Mutating a minibinder against a bacterial nuclear transport factor 2 family protein

The target was a nuclear transport factor 2 family protein from bacteria.

Target sequence: MSTISTPAAAIQLYIDGVADGDAAALESAFHPDARMFGALGGQRVDIPIAEMIAMVSAQPANVDGTFKATVRSIEEHGDVASATVDEENFWGSVSFTDVFSLACFDGNWQIVGKIFTHTGGAPPGA

Starting binder sequence: SMSPEEKEAEKKRLRAMIKSDEEAIEELIKEIEELLKNNDPNDPEVQKEVAKLERQIFIYKVYIFFEKRNLAELN

The predicted pose of the binder on its target:
Amino acid sequence: MSTISTPAAAIQLYIDGVADGDAAALESAFHPDARMFGALGGQRVDIPIAEMIAMVSAQPANVDGTFKATVRSIEEHGDVASATVDEENFWGSVSFTDVFSLACFDGNWQIVGKIFTHTGGAPPGA
Amino acid sequence: SMSPEEKEAEKKRLRAMIKSDEEAIEELIKEIEELLKNNDPNDPEVQKEVAKLERQIFIYKVYIFFEKRNLAELN
Repeated sequence: MSTISTPAAAIQLYIDGVADGDAAALESAFHPDARMFGALGGQRVDIPIAEMIAMVSAQPANVDGTFKATVRSIEEHGDVASATVDEENFWGSVSFTDVFSLACFDGNWQIVGKIFTHTGGAPPGA
Repeated sequence: SMSPEEKEAEKKRLRAMIKSDEEAIEELIKEIEELLKNNDPNDPEVQKEVAKLERQIFIYKVYIFFEKRNLAELN
């Protein structure tokens, strides 16, 4: 069983996982009790991370080869961390900024929370 | 916490949003049907345009998923 030894490694595993729709990678990157919060088109989003994983597994973020993620920052504070990631062309057209909370459990870094906001690429029928 | 009146107003708003998003999906389905009717369905450029419209339908379905979830939570 591989160990995710840094917050950056957990974030990269998330990025690769959503890009390819890789449920196993995402299940490794996230704590099983993790949640996703945010708003999409004015609607509250508050779901267990397993539901986000199912959604991106059904349709990978990098559906047309144009998906791009940029790690803006990672701040490590002992055994906890935060990270900010900008995403463009999610599902080919939507942009987000994600704020992640991470913790280290038995030497293994996992994402425990993802909070997002829609930053561009207006949703259809906005 | 919401009053019964506020809950009912929010339910009405969510139902209207769901219906509007479902109608947008129907319009996209019609656009795909017209595209395939008026062009060679095996033309790679036609296939790219159909795929683009299908991605838009998927995004509307994601919106409907959250709208329905929020509607259900108002019980």

All structures and outcomes here were computed, so each verdict reflects a predicted interface score and not a measured affinity.

The first variant introduced R13->K/E73->Y into the starting binder, which served as the template, the design to be mutated until another surpassed it. The pair was predicted to be tolerated, with no real change. R13, in the binder's first helix, had only grazed target Q43, and lysine there found no lasting partner. E73, in the second helix, had formed a salt bridge with target R44, which tyrosine merely brushed. The salt bridge therefore seemed dispensable, and neither mutation was kept.

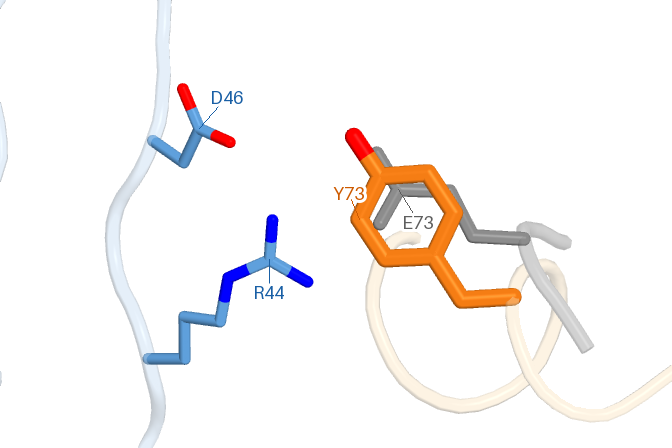
Binder E73->Y is shown near target R44 and D46, with the old side chain in gray, the new one in orange and target residues in blue. The close-ups each come from a single predicted structure, whose polar contacts are dashed; only those that persist from model to model count as bonds in the text.

Reversing the charge at the same binder position, E73->K, also left the score about level. Lysine formed a salt bridge with target D46 in place of the one to R44. Binder R69 paired with target D46 as well, and binder N70 gained a hydrogen bond to target Q43. With a basic and an acidic residue close together, this patch could apparently accommodate either charge without favoring one. The template stayed as it was.

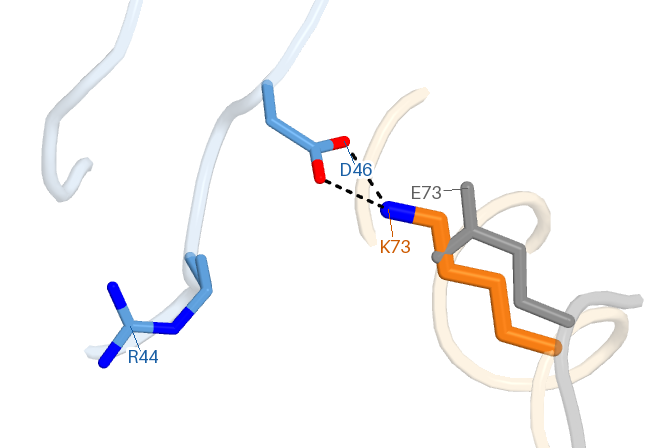
Binder E73->K is shown with target R44 and D46.

The mutation V62->S, in the binder's second helix, was predicted to be damaging. Valine had rested against target M55 and W91, whereas the serine variant could not be placed on the target with confidence. Serine is smaller and polar, and burying its hydroxyl is costly without a hydrogen-bond partner. A likely reading is that the methionine and tryptophan needed a nonpolar neighbor, and V62 was retained.

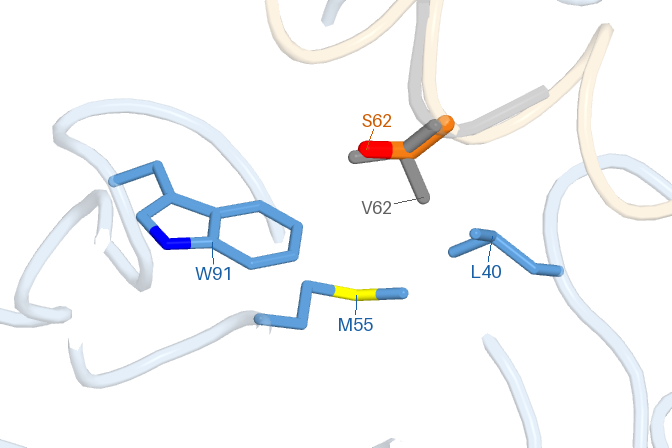
Binder V62->S is shown among target L40, M55 and W91.

The next variant, R55->P/F66->H, was inferior by the score. In the template, binder R55 lay against target V63 and formed a salt bridge with D64, while binder F66 filled a hydrophobic patch made of target L40, V45, I47 and M55. The variant had no reliable binding geometry. Proline can disrupt a helix, and histidine is more polar than phenylalanine, so either mutation could have been responsible. Both were discarded.

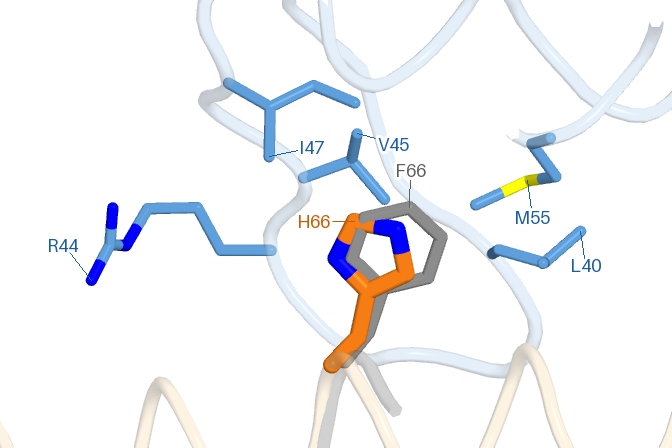
Binder F66->H is shown with target L40, R44, V45, I47 and M55, with the variant laid onto the template's pose.

Placing an aromatic ring in the second helix with I59->Y gave a predicted loss. The binder's isoleucine had contacted target W91 and V94, and with tyrosine the arrangement of the complex became uncertain. The longer, rigid side chain may not have fitted against this target loop, although there were no trustworthy new contacts to confirm it. The template kept its isoleucine.

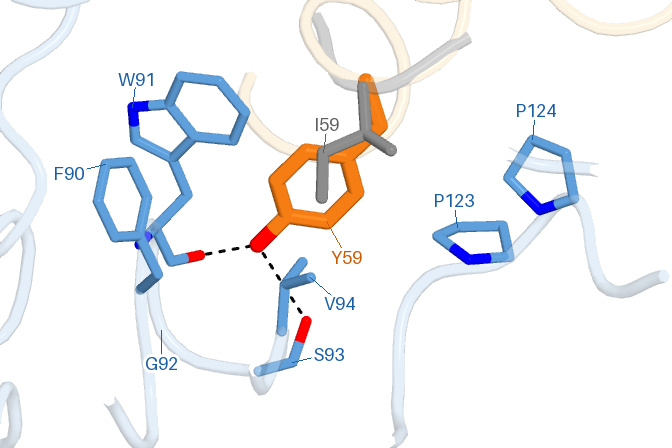
Binder I59->Y is shown beside target residues including W91, V94, P123 and P124.

In the binder's first helix, R13->E was predicted to be neutral. Arginine's glancing contact with target Q43 disappeared, glutamate made no stable contact of its own, and binder N70 picked up a hydrogen bond to Q43. Indifference to a full charge reversal suggested that position 13 lay outside the working interface. The mutation was not carried forward.

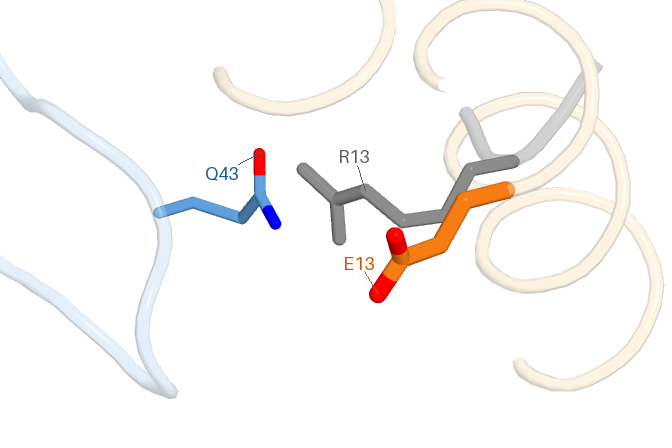
Binder R13->E is shown with target Q43.

The double mutation Q56->M/E73->D scored about the same as the template and was set aside. Neither glutamine nor methionine at binder position 56 engaged the target consistently. Aspartate at 73 preserved the negative charge but, being shorter than glutamate, only skimmed target R44. Once again, that salt bridge was lost with no evident cost.

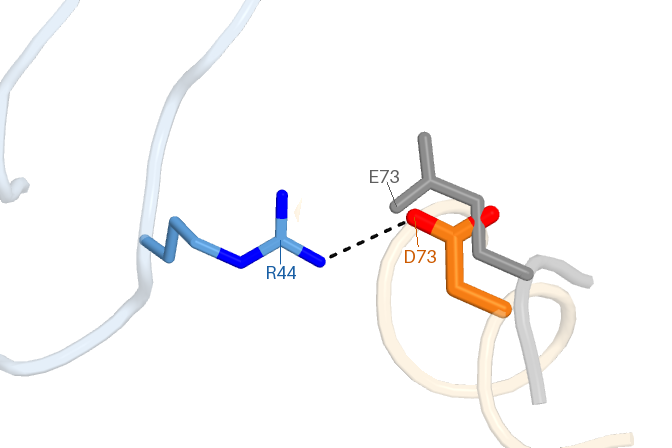
Binder E73->D is shown next to target R44.

Removing a side chain late in the second helix, R69->G, was predicted to be tolerated. Binder R69 had leaned on target I47 and formed a salt bridge with E51, but it also sat near the positive charge of target R35. Glycine kept none of these interactions. Relief from repulsion may have offset the lost attraction, which is a reason to judge a salt bridge together with its surroundings. The template was unchanged.

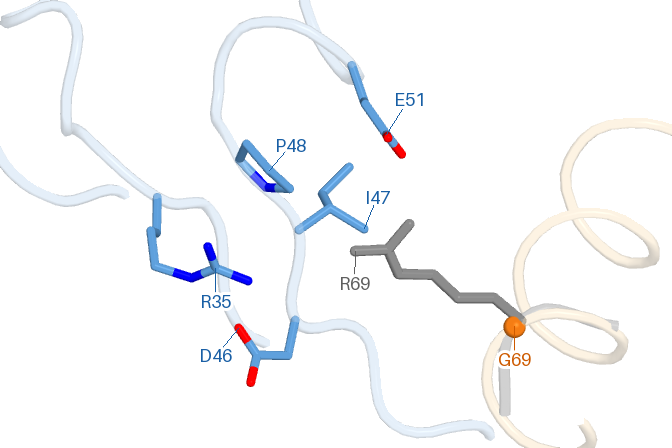
Binder R69->G is shown with target R35, D46, I47, P48 and E51.

With Y60->F there was neither a predicted gain nor a loss. The binder's tyrosine had made only light contact with target P124, while phenylalanine settled against both P123 and P124. Proline rings are good partners for aromatic side chains, yet the added contact brought no clear benefit, and Y60 stayed.

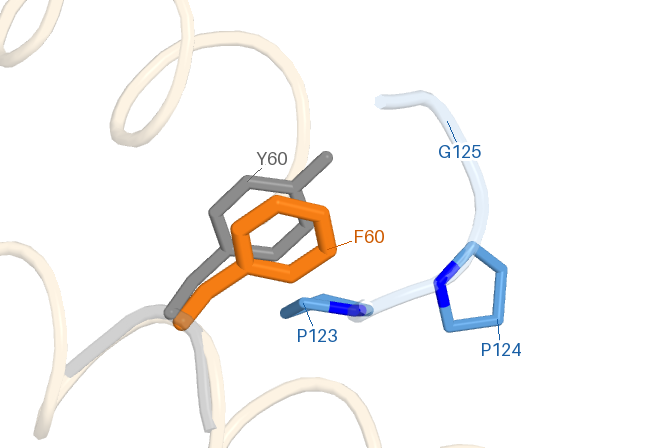
Binder Y60->F is shown beside target P123, P124 and G125.

The opposite chemical change nearby, F58->Y, made little difference to the score. Either ring at binder position 58 lay against target Q59 and W91, and tyrosine added a hydrogen bond to the backbone of target M55. A hydroxyl must give up water to form such a bond, which may explain why nothing was gained overall. The template retained F58.

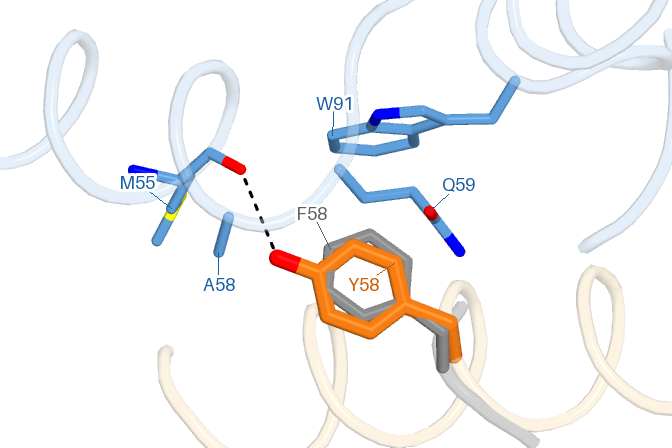
Binder F58->Y is shown with target M55, A58, Q59 and W91.

The variant R55->G/E67->F produced a large predicted gain and became the new template. Glycine gave up the salt bridge to target D64 and made only faint contact with target V63 and W91. Phenylalanine at binder position 67 lay against target Q43, as glutamate had. Elsewhere, binder L14 reached target Q43, and binder F58 extended its contacts to target M55 and A58. Binder R69 no longer sat by target R35 or I47, and binder N70 lost its hydrogen bond to the backbone of target R44.

These scattered changes suggested that the binder had settled a little differently. Removing the arginine may have let the helix approach more closely, and phenylalanine may have covered target Q43 without the cost of partly burying a charge. Because the mutations arrived together, the gain could not be assigned to either alone.

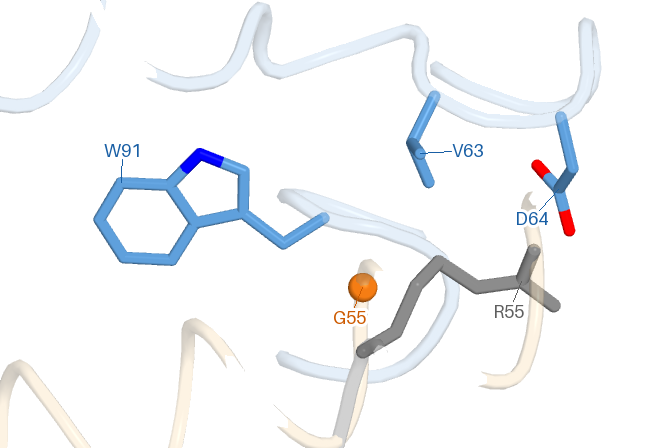
Binder R55->G is shown with target V63, D64 and W91.

On this template, G55->W was predicted to be severely damaging. The binder's glycine had sat just within reach of target V63 and W91, and with tryptophan no dependable complex emerged. The simplest inference was that there was too little room for a large ring. A residue that makes little contact can still matter by staying out of the way, and G55 was kept.

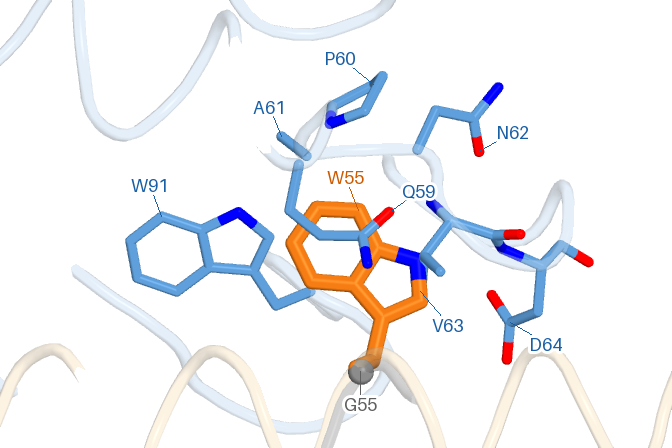
Binder G55->W is shown with target residues including Q59, V63, D64 and W91, with the variant laid onto the template's pose.

Two hydrophobic exchanges, V62->M/F65->I, gave a variant that was far inferior by the score. Methionine at binder position 62 still touched target M55 and W91, as valine had. Isoleucine at 65, however, lost phenylalanine's contact with target M55 and scarcely reached E51, while binder Y63 lost contact with target G41. Uncovering M55, crowding at position 62, or both could explain the result. Hydrophobic character alone was evidently not enough, and the pair was dropped.

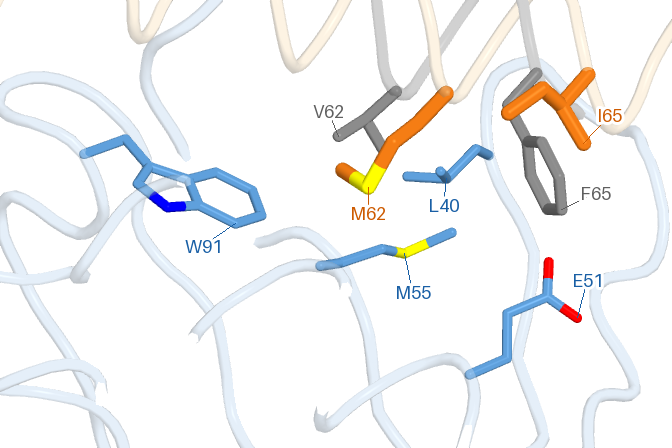
Binder V62->M/F65->I is shown with target L40, E51, M55 and W91.

Shortening a polar side chain with Q56->A was predicted to be advantageous, and this variant became the template. The binder's glutamine had had no consistent partner, whereas alanine tucked against target P123 and P124. Binder K52 also gained a hydrogen bond to the backbone of target G92. Alanine favors helices, and its methyl group may have fitted beside the prolines in a way that longer side chains did not. That agreed with the earlier lack of contact from methionine, although it had been tried on a different template.

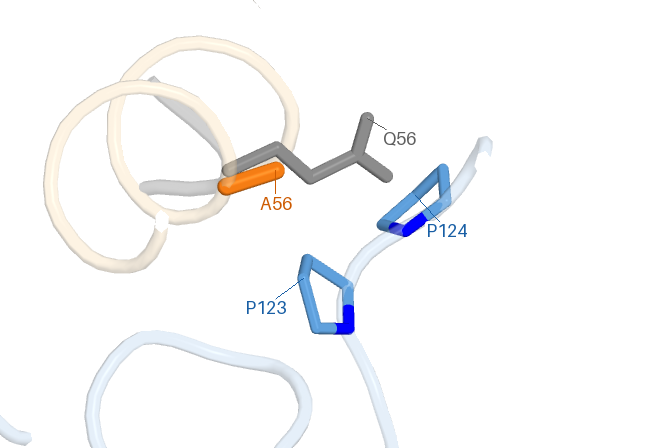
Binder Q56->A is shown beside target P123 and P124.

One helical turn along, I59->A was superior by the score and was carried into the template. Isoleucine had contacted target W91, V94 and P123, and alanine kept W91 and P123 while letting go of V94. Binder E10 gained a hydrogen bond to target Q43, binder M17 came against the same glutamine, and binder K52 moved against target G92. In exchange, packing was lost between binder A51 and target V63, binder F67 and target G41, and binder N70 and target Q43. Taken with the earlier loss for tyrosine, this suggested a tight site where a small side chain let the binder seat more comfortably.

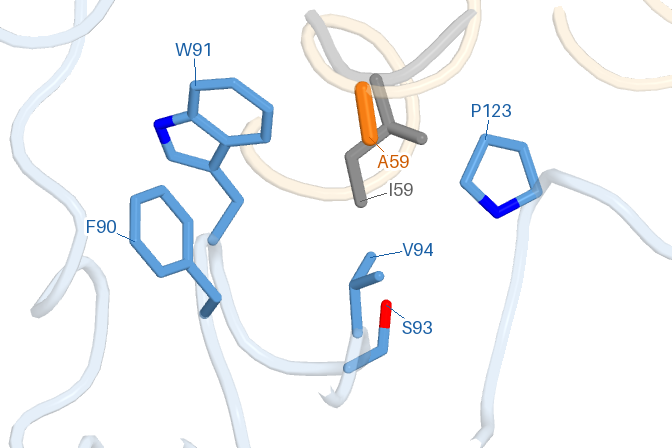
Binder I59->A is shown with target F90, W91, S93, V94 and P123.

The mutation Y63->P led to a predicted loss and was not kept. The binder's tyrosine had spanned target L40, P123 and P124, but proline reached only P124. Although binder F67 regained target G41, binder K52 lost its packing with target G92, binder V62 parted from target M55, and binder N70 lost a hydrogen bond to the target R44 backbone that was present in this template. Proline removes both the aromatic ring and a backbone hydrogen-bond donor, so the spread of losses may have reflected a distorted helix.

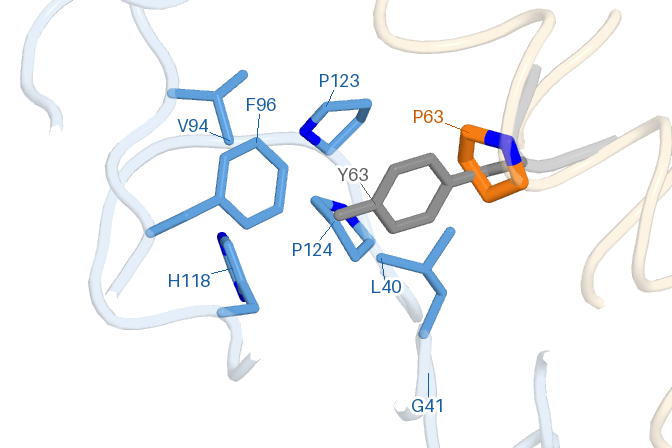
Binder Y63->P is shown among target residues including L40, G41, P123 and P124.

Combining mutations in both helices, L14->I/G55->R, caused a large predicted loss. Isoleucine at binder position 14 contacted target Q43 just as leucine had. Arginine at 55 lay against target V63, D64 and W91 and restored the salt bridge to D64, and binder Y63 gained target A122. Binder K52, however, lost its contacts with target D64 and G92, including the backbone hydrogen bond. Arginine may have displaced that lysine or held the helix away, consistent with the tryptophan result, though a contribution from L14->I could not be excluded. The template kept L14 and G55.

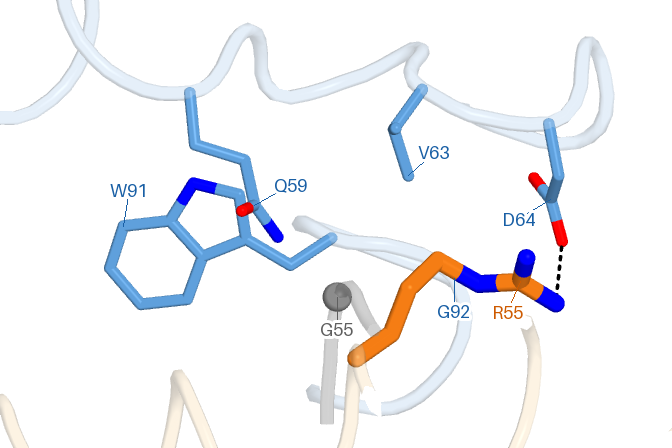
Binder G55->R is shown with target Q59, V63, D64, W91 and G92.

The variant A56->S/F58->R was predicted to be tolerated, scoring about level with the template. Binder A56 by now only brushed target W91 and S93, and serine similarly grazed S93 and A122. Arginine at binder position 58 lost phenylalanine's contacts with target M55 and A58, but stayed against Q59 and W91 and hydrogen-bonded to Q59. Binder K52 traded packing with target D64 and G92 for a backbone hydrogen bond to S93, and binder Y63 exchanged target P123 for A122. Arginine's flat end can lie against a tryptophan much as a ring does, and the gains and losses may have cancelled. Neither mutation was adopted.

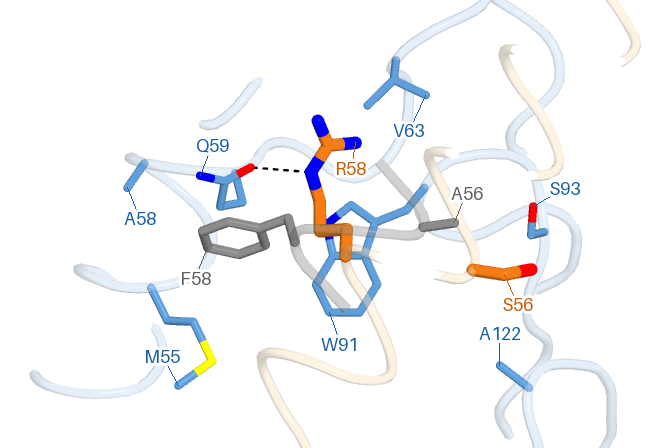
Binder A56->S/F58->R is shown with target residues including M55, Q59, W91, S93 and A122.

The best design overall therefore carried R55->G/Q56->A/I59->A/E67->F. It was far superior to the starting binder by the score, and its interface was predicted with confidence.

Final binder sequence: SMSPEEKEAEKKRLRAMIKSDEEAIEELIKEIEELLKNNDPNDPEVQKEVAKLEGAIFAYKVYIFFFKRNLAELN

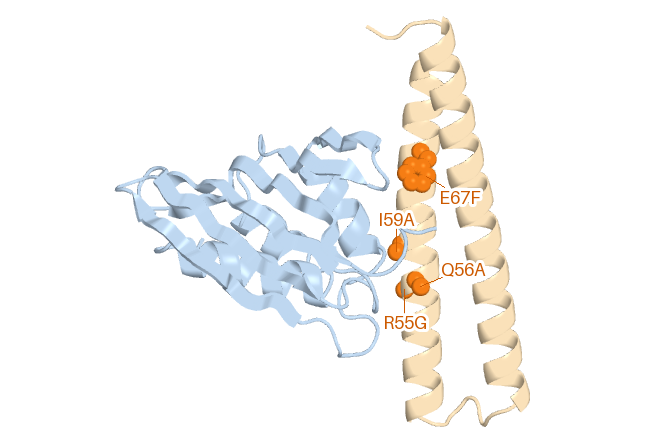
The whole final complex is shown with the target in pale blue, the binder in pale orange and the side chains that differ from the start as orange spheres.

The predictions favored a binder whose second helix presented a well-fitted hydrophobic face. Binder F58 and V62 covered target M55 and W91, binder F65 added to the cover of M55, binder F66 occupied the patch of target L40, V45, I47 and M55, and binder Y63 linked target L40 to P123 and P124. Compact valine at 62 and aromatic rings at 63, 65 and 66 were the preferred choices among those tried, though 65 and 66 were changed only alongside other mutations. Position 58 was more permissive, accepting tyrosine and, in a double mutation, arginine.

Beside that face, the predictions favored small residues near the target loops around V63, W91 and P123: glycine at binder position 55 and alanine at 56 and 59. Phenylalanine at 67, never tested alone, joined binder E10, L14, M17 and N70 around target Q43. Charges at binder positions 13, 69 and 73 appeared to matter little. The changes to avoid, by these predictions, were bulky side chains at 55 or 59, even when they offered a salt bridge, polar replacements in the central patch around 62 and 66, and proline within the binding helix.